The target is a DUF4251 domain-containing protein from Paracoccaceae. The site in question spans helices, strands and loops, where aromatic and aliphatic side chains lie among several arginines.

Target sequence: MNFKKLSLISALALGLAGCNAETQQAMKDGLRSGTALERIAASGSFVVKSEQHLVERSKAQVMSALEDFSSRCLSVSVKYGRFPGDAATQIDYVPIFTNEDGTTRHVLFRKFGGHSTFVLGKGGKGFNAAVSTRIEPVNASSTKLTIAATVGLSSYVKTLVAATRGESIVCPKLP

The starting design, an 81-residue minibinder: QDPNLSLEEGALRVKNGDELMRLFFHPMEDGTVQLEIEFQSGKRVIEPIVIKEDFIRVLRKNGIKEEVIEAIVRLVEELRQ

A model of the two together, with the target as the first chain:
Amino acid sequence: MNFKKLSLISALALGLAGCNAETQQAMKDGLRSGTALERIAASGSFVVKSEQHLVERSKAQVMSALEDFSSRCLSVSVKYGRFPGDAATQIDYVPIFTNEDGTTRHVLFRKFGGHSTFVLGKGGKGFNAAVSTRIEPVNASSTKLTIAATVGLSSYVKTLVAATRGESIVCPKLP
Amino acid sequence: QDPNLSLEEGALRVKNGDELMRLFFHPMEDGTVQLEIEFQSGKRVIEPIVIKEDFIRVLRKNGIKEEVIEAIVRLVEELRQ
Repeated sequence: MNFKKLSLISALALGLAGCNAETQQAMKDGLRSGTALERIAASGSFVVKSEQHLVERSKAQVMSALEDFSSRCLSVSVKYGRFPGDAATQIDYVPIFTNEDGTTRHVLFRKFGGHSTFVLGKGGKGFNAAVSTRIEPVNASSTKLTIAATVGLSSYVKTLVAATRGESIVCPKLP
Repeated sequence: QDPNLSLEEGALRVKNGDELMRLFFHPMEDGTVQLEIEFQSGKRVIEPIVIKEDFIRVLRKNGIKEEVIEAIVRLVEELRQ
């Protein structure tokens, strides 16, 4: 079993001894931006939206589906060109489950490699939350998802919701 | 689909006359979104936005034509639905 798969399996508890301090700090910094994304959506942001979905499955079933979705589709790096003729720039995605103050979230983080994120004061090491999904049981057989997402990630959000409902999915193309 | 706009490769691509640029949205821990405008020239502008009026003001301040601003706003409104 490779280190990344073991880390994903253990991410719910955040306790693997194999993670270095720099990686642990980047994840910790990213967790704060996930909570901030919800506040940004709630404050009336024009470029971050919130939506809610009721899923007729238990919280445990939803989390299991999201773990599978995350391991299959979401630990990826994509490349894009800035303008015609430019060298590609890399975007790194990392999915993480968090549990703070009894609140469970699934957060998709992204980092723009060697780019403006560096200028925003994180030294190129920061991940910013692109999507934060709060997972709350309504009862033993149903779960509410509250999703805060940067505009342009609607395909990801649609696929995430489908996955939590147990529908067959194709991995979304991340922008 | 507006011929001056496209949502591709992690960015909103904008054609403002003959000038090409890209918009990036960076949600921050402090509760703001940092709007980055990257021009084809390599120039970059980074400004905080909170509400729609901030977004429009930053675009106008940076010389984006009103018709293009209106198209950008419509696209974002569509993406919010």

Every structure here, and every effect on binding, is a computer prediction rather than a measurement. Each mutant is built on the best design so far, the incumbent, and compared with it.

What does Q40S do in a binder loop, where Gln40 rests against the target's Phe83?

Prediction: Affinity is essentially unchanged, and the starting design remains the incumbent. Ser40 still meets Phe83, which suggests that a short polar side chain serves about as well as a long one beside this ring.

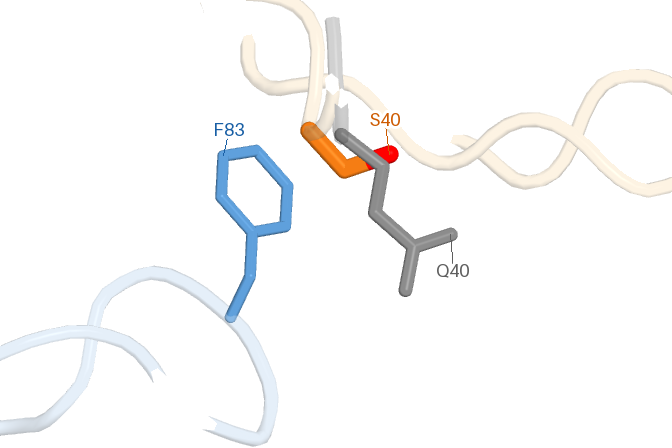
Q40S beside the target's Phe83, with the old side chain in gray, the new one in orange and target residues in blue. These views use one predicted model apiece and draw its polar contacts as dashes; only those that persist from model to model count as bonds in the text.

Gln34, on the binder's fourth strand, only grazes the target's Leu120. What follows from adding a positive charge with Q34K?

Prediction: The mutant comes out level and is set aside. Lys34 finds no steady partner on the target, so its charge probably has little to act on.

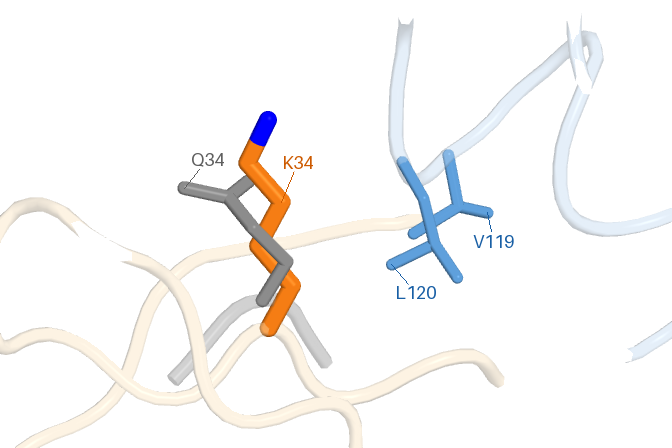
Q34K with the target's Val119 and Leu120.

On the same strand, Gly31 lies just within reach of the target's Ala36 and Ile40. How does G31A fare?

Prediction: Computed affinity rises, and this mutant becomes the incumbent. Ala31 now sits against the target's Arg39. The long stem of an arginine offers nonpolar surface that a methyl group may use, and replacing glycine may also steady the backbone.

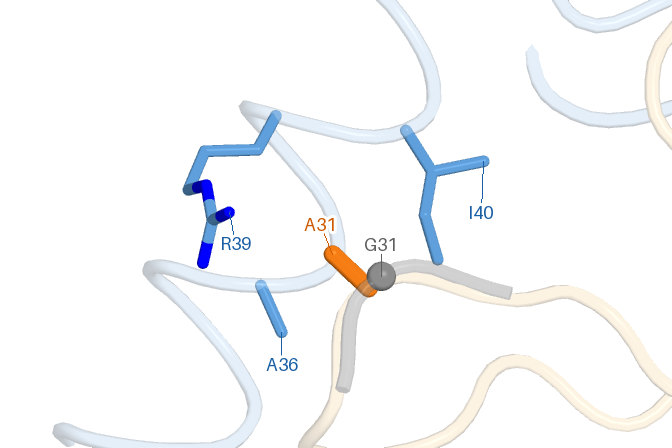
G31A with the target's Ala36, Arg39 and Ile40.

What about L5V, on the binder's first strand, where Leu5 has no lasting contact with the target?

Prediction: The mutant is expected to bind more tightly, so L5V joins G31A in the incumbent. Val5 has no steady target contact either, and the binder's Phe25 loses touch with the target's Thr150, so the contacts do not explain the gain. One possibility is that valine, a beta-branched residue at home in strands, supports the binder's fold.

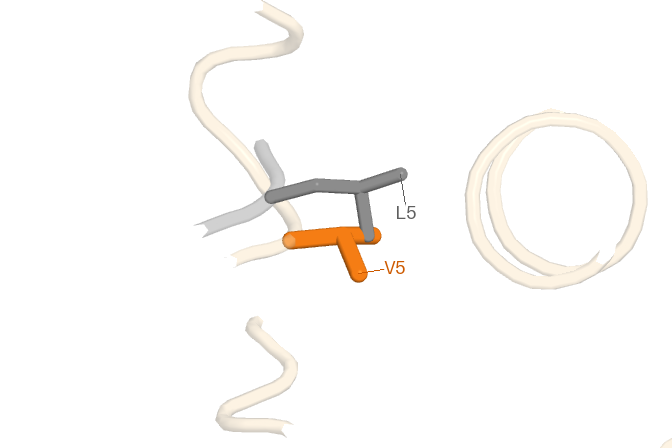
L5V, with no target residue near enough to be drawn.

The binder's loop residue Glu9 leans on the target's Tyr80 and hydrogen bonds to the backbone of its Gly81. What happens when E9G removes the side chain?

Prediction: E9G is expected to enhance affinity and is carried forward with G31A and L5V. Gly9 only brushes the target's Tyr80, Ile91, Phe112 and Pro175. No firm contact replaces those lost, so the benefit may come from a loop that turns more easily, or from removing a charge beside largely nonpolar groups.

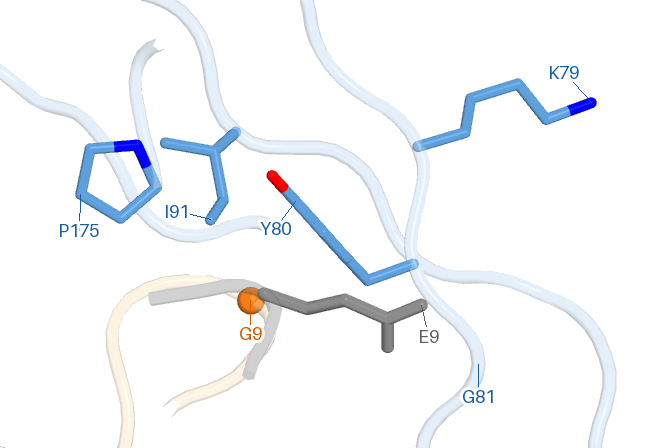
E9G with the target's Lys79, Tyr80, Gly81, Ile91 and Pro175.

In the binder's second helix, Leu79 lies against the target's Val151 and Gly152. What is the effect of L79S?

Prediction: Modelled affinity falls, and the incumbent keeps its leucine. Ser79 makes only glancing contact with the target's Val151, Gly152 and Ser154. A small polar side chain probably leaves uncovered the nonpolar patch that leucine buries.

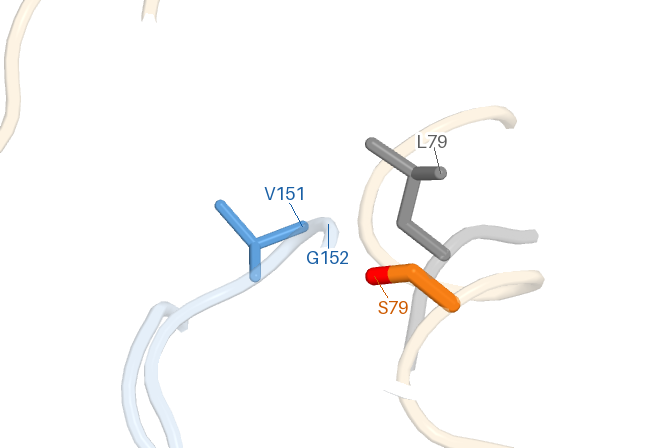
L79S with the target's Val151 and Gly152.

And how does L79V compare, offering the target's Val151 and Gly152 a different hydrophobic neighbor in place of Leu79?

Prediction: This mutant is also expected to bind more weakly and is dropped. Val79 keeps the contact with Val151 but not with Gly152. Taken with serine, this suggests that the position needs leucine's reach as well as its nonpolar character. Both replacements also suit a helix less well.

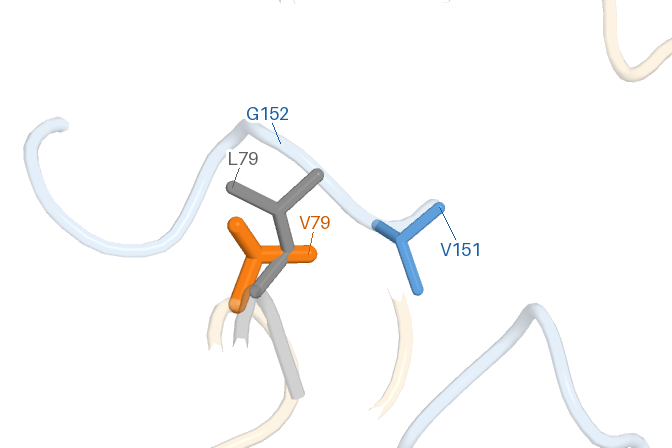
L79V with the target's Val151 and Gly152.

Arg22, on the binder's third strand, touches the target's Arg82 and Phe83, bringing like charges close together. What comes of R22M?

Prediction: There is no clear change, and Arg22 stays. Met22 touches the same residues without the repulsion, but the binder's Glu38 and Ile46 lose contact with the target's Phe83 and Val119, respectively. These effects may cancel.

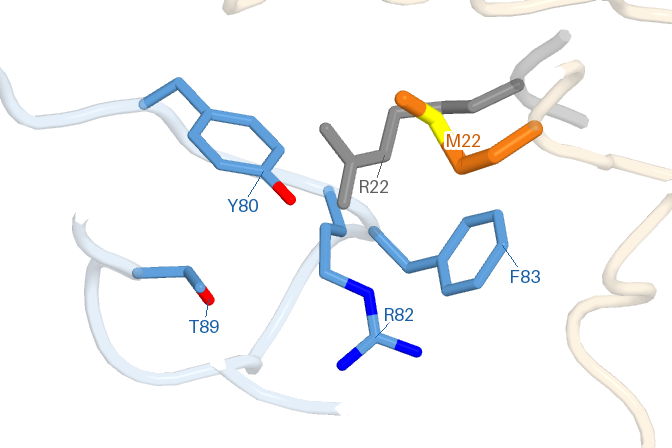
R22M with the target's Tyr80, Arg82, Phe83 and Thr89.

What does F55M do in the binder's first helix, where Phe55 meets the target's Phe46?

Prediction: Affinity holds steady in the model, and the incumbent stands. Met55 also lies against Phe46, so a flexible hydrophobic chain seems able to stand in for the aromatic ring.

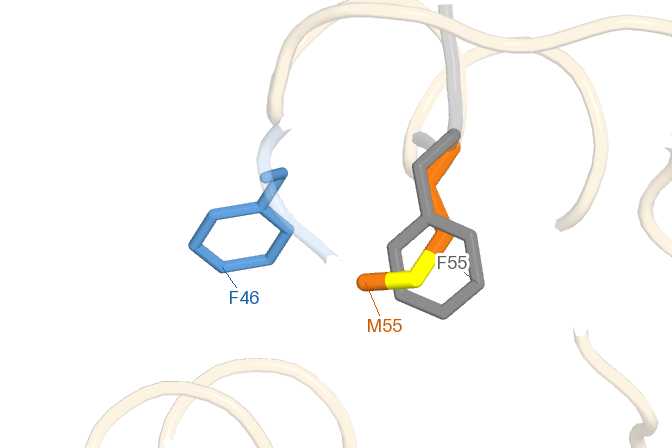
F55M with the target's Phe46.

The binder's loop residue Gly10 skims the target's Ile91, Arg110, Phe112 and Pro175. What if G10E places an acidic side chain there?

Prediction: The mutant comes out behind, and Gly10 is retained. Yet Glu10 forms a salt bridge with the target's Arg110, hydrogen bonds to its Tyr93 and contacts its Leu153 and Pro175. Elsewhere, the binder's Arg13, Leu20 and Arg22 lose contacts with the target loop running from Gly81 to Pro84. Making room for glutamate may shift the binder at a cost that the new bonds do not repay.

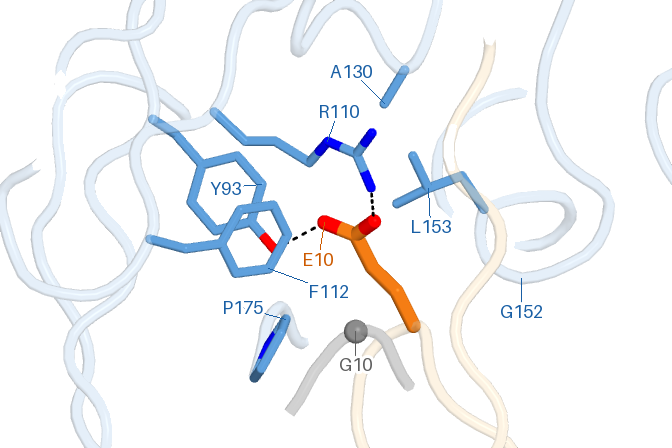
G10E with target residues including Tyr93, Arg110, Leu153 and Pro175.

Glu38, on the binder's fourth strand, forms a salt bridge with the target's Arg82 and touches its Phe83. How does E38W turn out?

Prediction: The mutation is expected to reduce affinity and is not kept. Trp38 spreads over the target's Arg82, Phe83, Gly114 and His115, and the salt bridge is gone. A bulky ring is probably a poor substitute for a polar partner to Arg82, even though it touches more of the target.

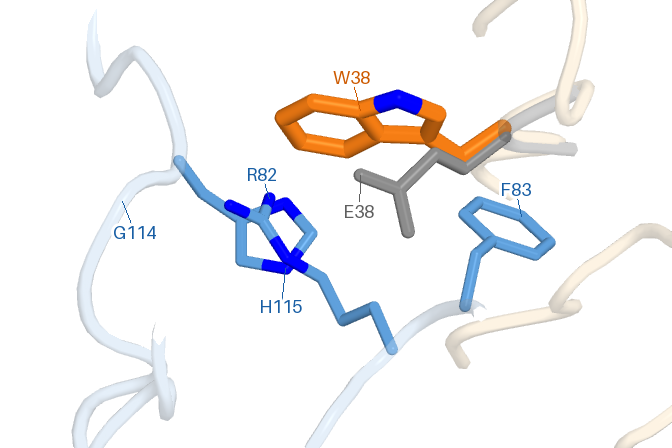
E38W with the target's Arg82, Phe83, Gly114 and His115.

What about I51Y, in a binder loop where Ile51 has only faint contact with the target's Gly44 and Phe46?

Prediction: Mutant and incumbent are about even, so Ile51 remains. Tyr51 hydrogen bonds to the backbone of the target's Ser43 and rests on its Gly44. Such a bond may simply replace one to water, leaving little net gain.

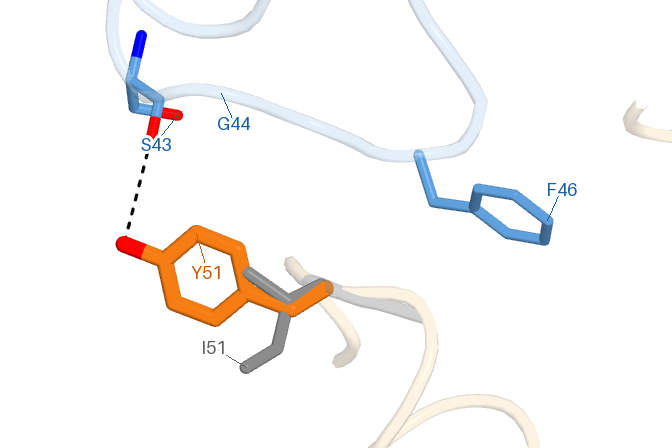
I51Y with the target's Ser43, Gly44 and Phe46.

Next door, the binder's Val50 shares a backbone hydrogen bond with the target's Phe46. What does V50F bring?

Prediction: Computed affinity hardly moves, and the mutation is left out. Phe50 keeps that bond and adds a contact with the target's Ser43. A bond between backbones need not depend on the side chain, and a small polar serine probably offers the ring little to bury.

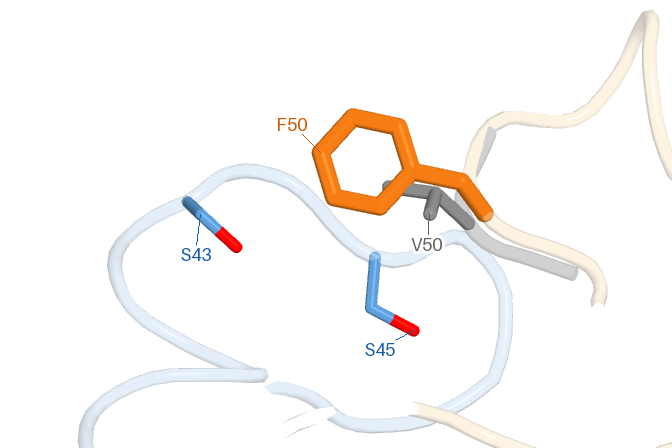
V50F with the target's Ser43 and Ser45.

Asp30, in a binder loop, has only a fleeting contact with the target's Arg39. What is the result of D30H?

Prediction: It is effectively a tie, and the incumbent is unchanged. His30 has no steady target contact, which suggests that the aspartate contributes little despite the opposite charge nearby.

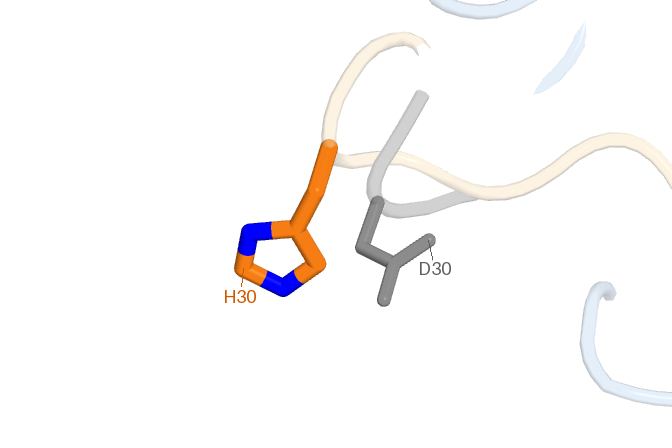
D30H, with no target residue close enough to appear.

On the binder's third strand, Met28 lightly brushes the target's Ala36, Ile40 and Val119. Where does M28F leave the design?

Prediction: It comes out neither ahead nor behind, and Met28 stays. Phe28 settles against the target's Phe118, Leu120 and Gly121. Meanwhile the binder's Ile49 parts from the target's Val47, and the binder's Val50 loses its backbone bond to the target's Phe46. Contact gained in one region seems to be paid for in another.

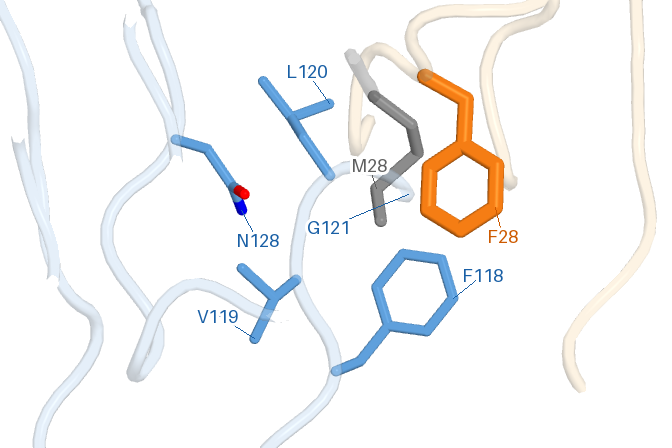
M28F with the target's Phe118, Val119, Leu120, Gly121 and Asn128.

The binder's Phe24, on that same strand, nestles against the target's Phe112 and His115. What happens when F24Y adds a hydroxyl?

Prediction: Binding is expected to be much the same, and Phe24 is kept. Tyr24 has the same partners, so the ring probably does the work in both versions.

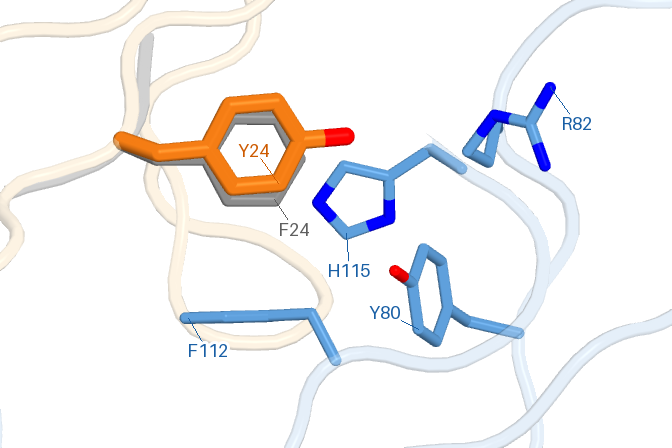
F24Y with the target's Tyr80, Arg82, Phe112 and His115.

What does E38Q do, putting an amide where the binder's Glu38 pairs with the target's Arg82 and touches its Phe83?

Prediction: Modelled affinity is about equal, and the incumbent holds. Gln38 lies along the target's Arg82 and hydrogen bonds to both it and His115. Set beside tryptophan, this suggests that the salt bridge itself is dispensable, provided a polar side chain of similar size still engages Arg82.

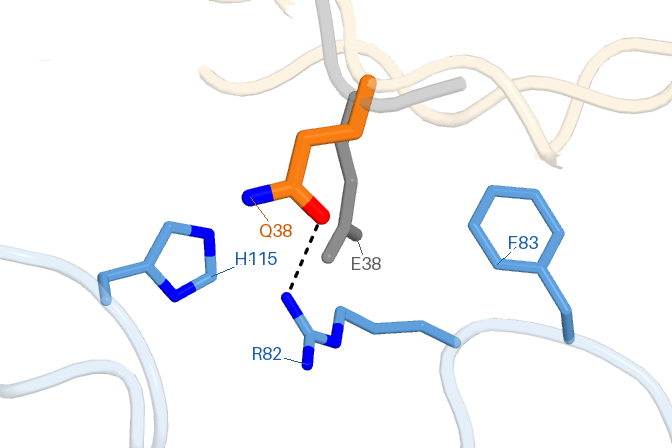
E38Q with the target's Arg82, Phe83 and His115.

The best design overall is L5V/E9G/G31A. It is predicted to bind far more tightly than the starting design, and its interface is modelled with confidence.

Its sequence: QDPNVSLEGGALRVKNGDELMRLFFHPMEDATVQLEIEFQSGKRVIEPIVIKEDFIRVLRKNGIKEEVIEAIVRLVEELRQ

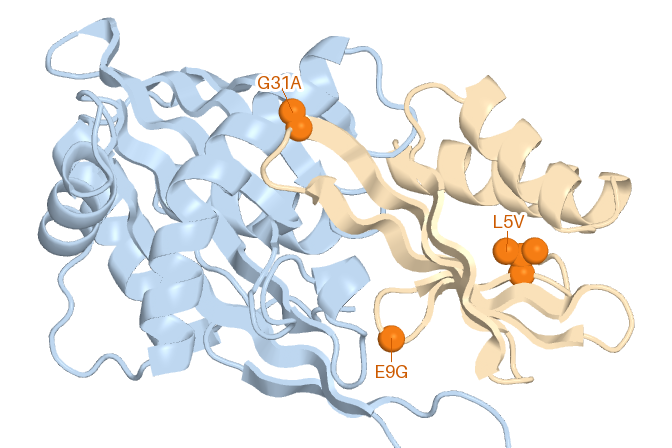
The whole final complex, with the target in pale blue, the binder in pale orange and the side chains changed by L5V/E9G/G31A as orange spheres.

So what does this target want from a binder? The predictions favor broad hydrophobic coverage. The target's Phe46 is surrounded by the binder's Phe55 and Val76 and the long side chains of Lys52, Glu77 and Arg80, with a backbone bond from Val50. The binder's Phe25, Val33 and Ile49 cover the target's Val47, and a leucine at binder position 79 reaches the target's Val151 and Gly152. An aromatic ring at binder position 24 meets the target's Phe112 and His115. Around the target's Arg82 and Phe83, the binder supplies Arg13 for hydrogen bonds to the backbone, Leu20, a long side chain at 22, and glutamate or glutamine at 38. Many of these positions are never varied, so their roles rest on the modelled structure alone.

The predictions also favor alanine at binder position 31, valine at 5, and glycine at both 9 and 10. They argue against glutamate in that glycine loop, a shorter side chain at 79 and tryptophan at 38. Larger aromatic residues at 28, 50 and 51 add local contacts without raising predicted affinity, so a new contact is best judged together with what happens across the rest of the interface.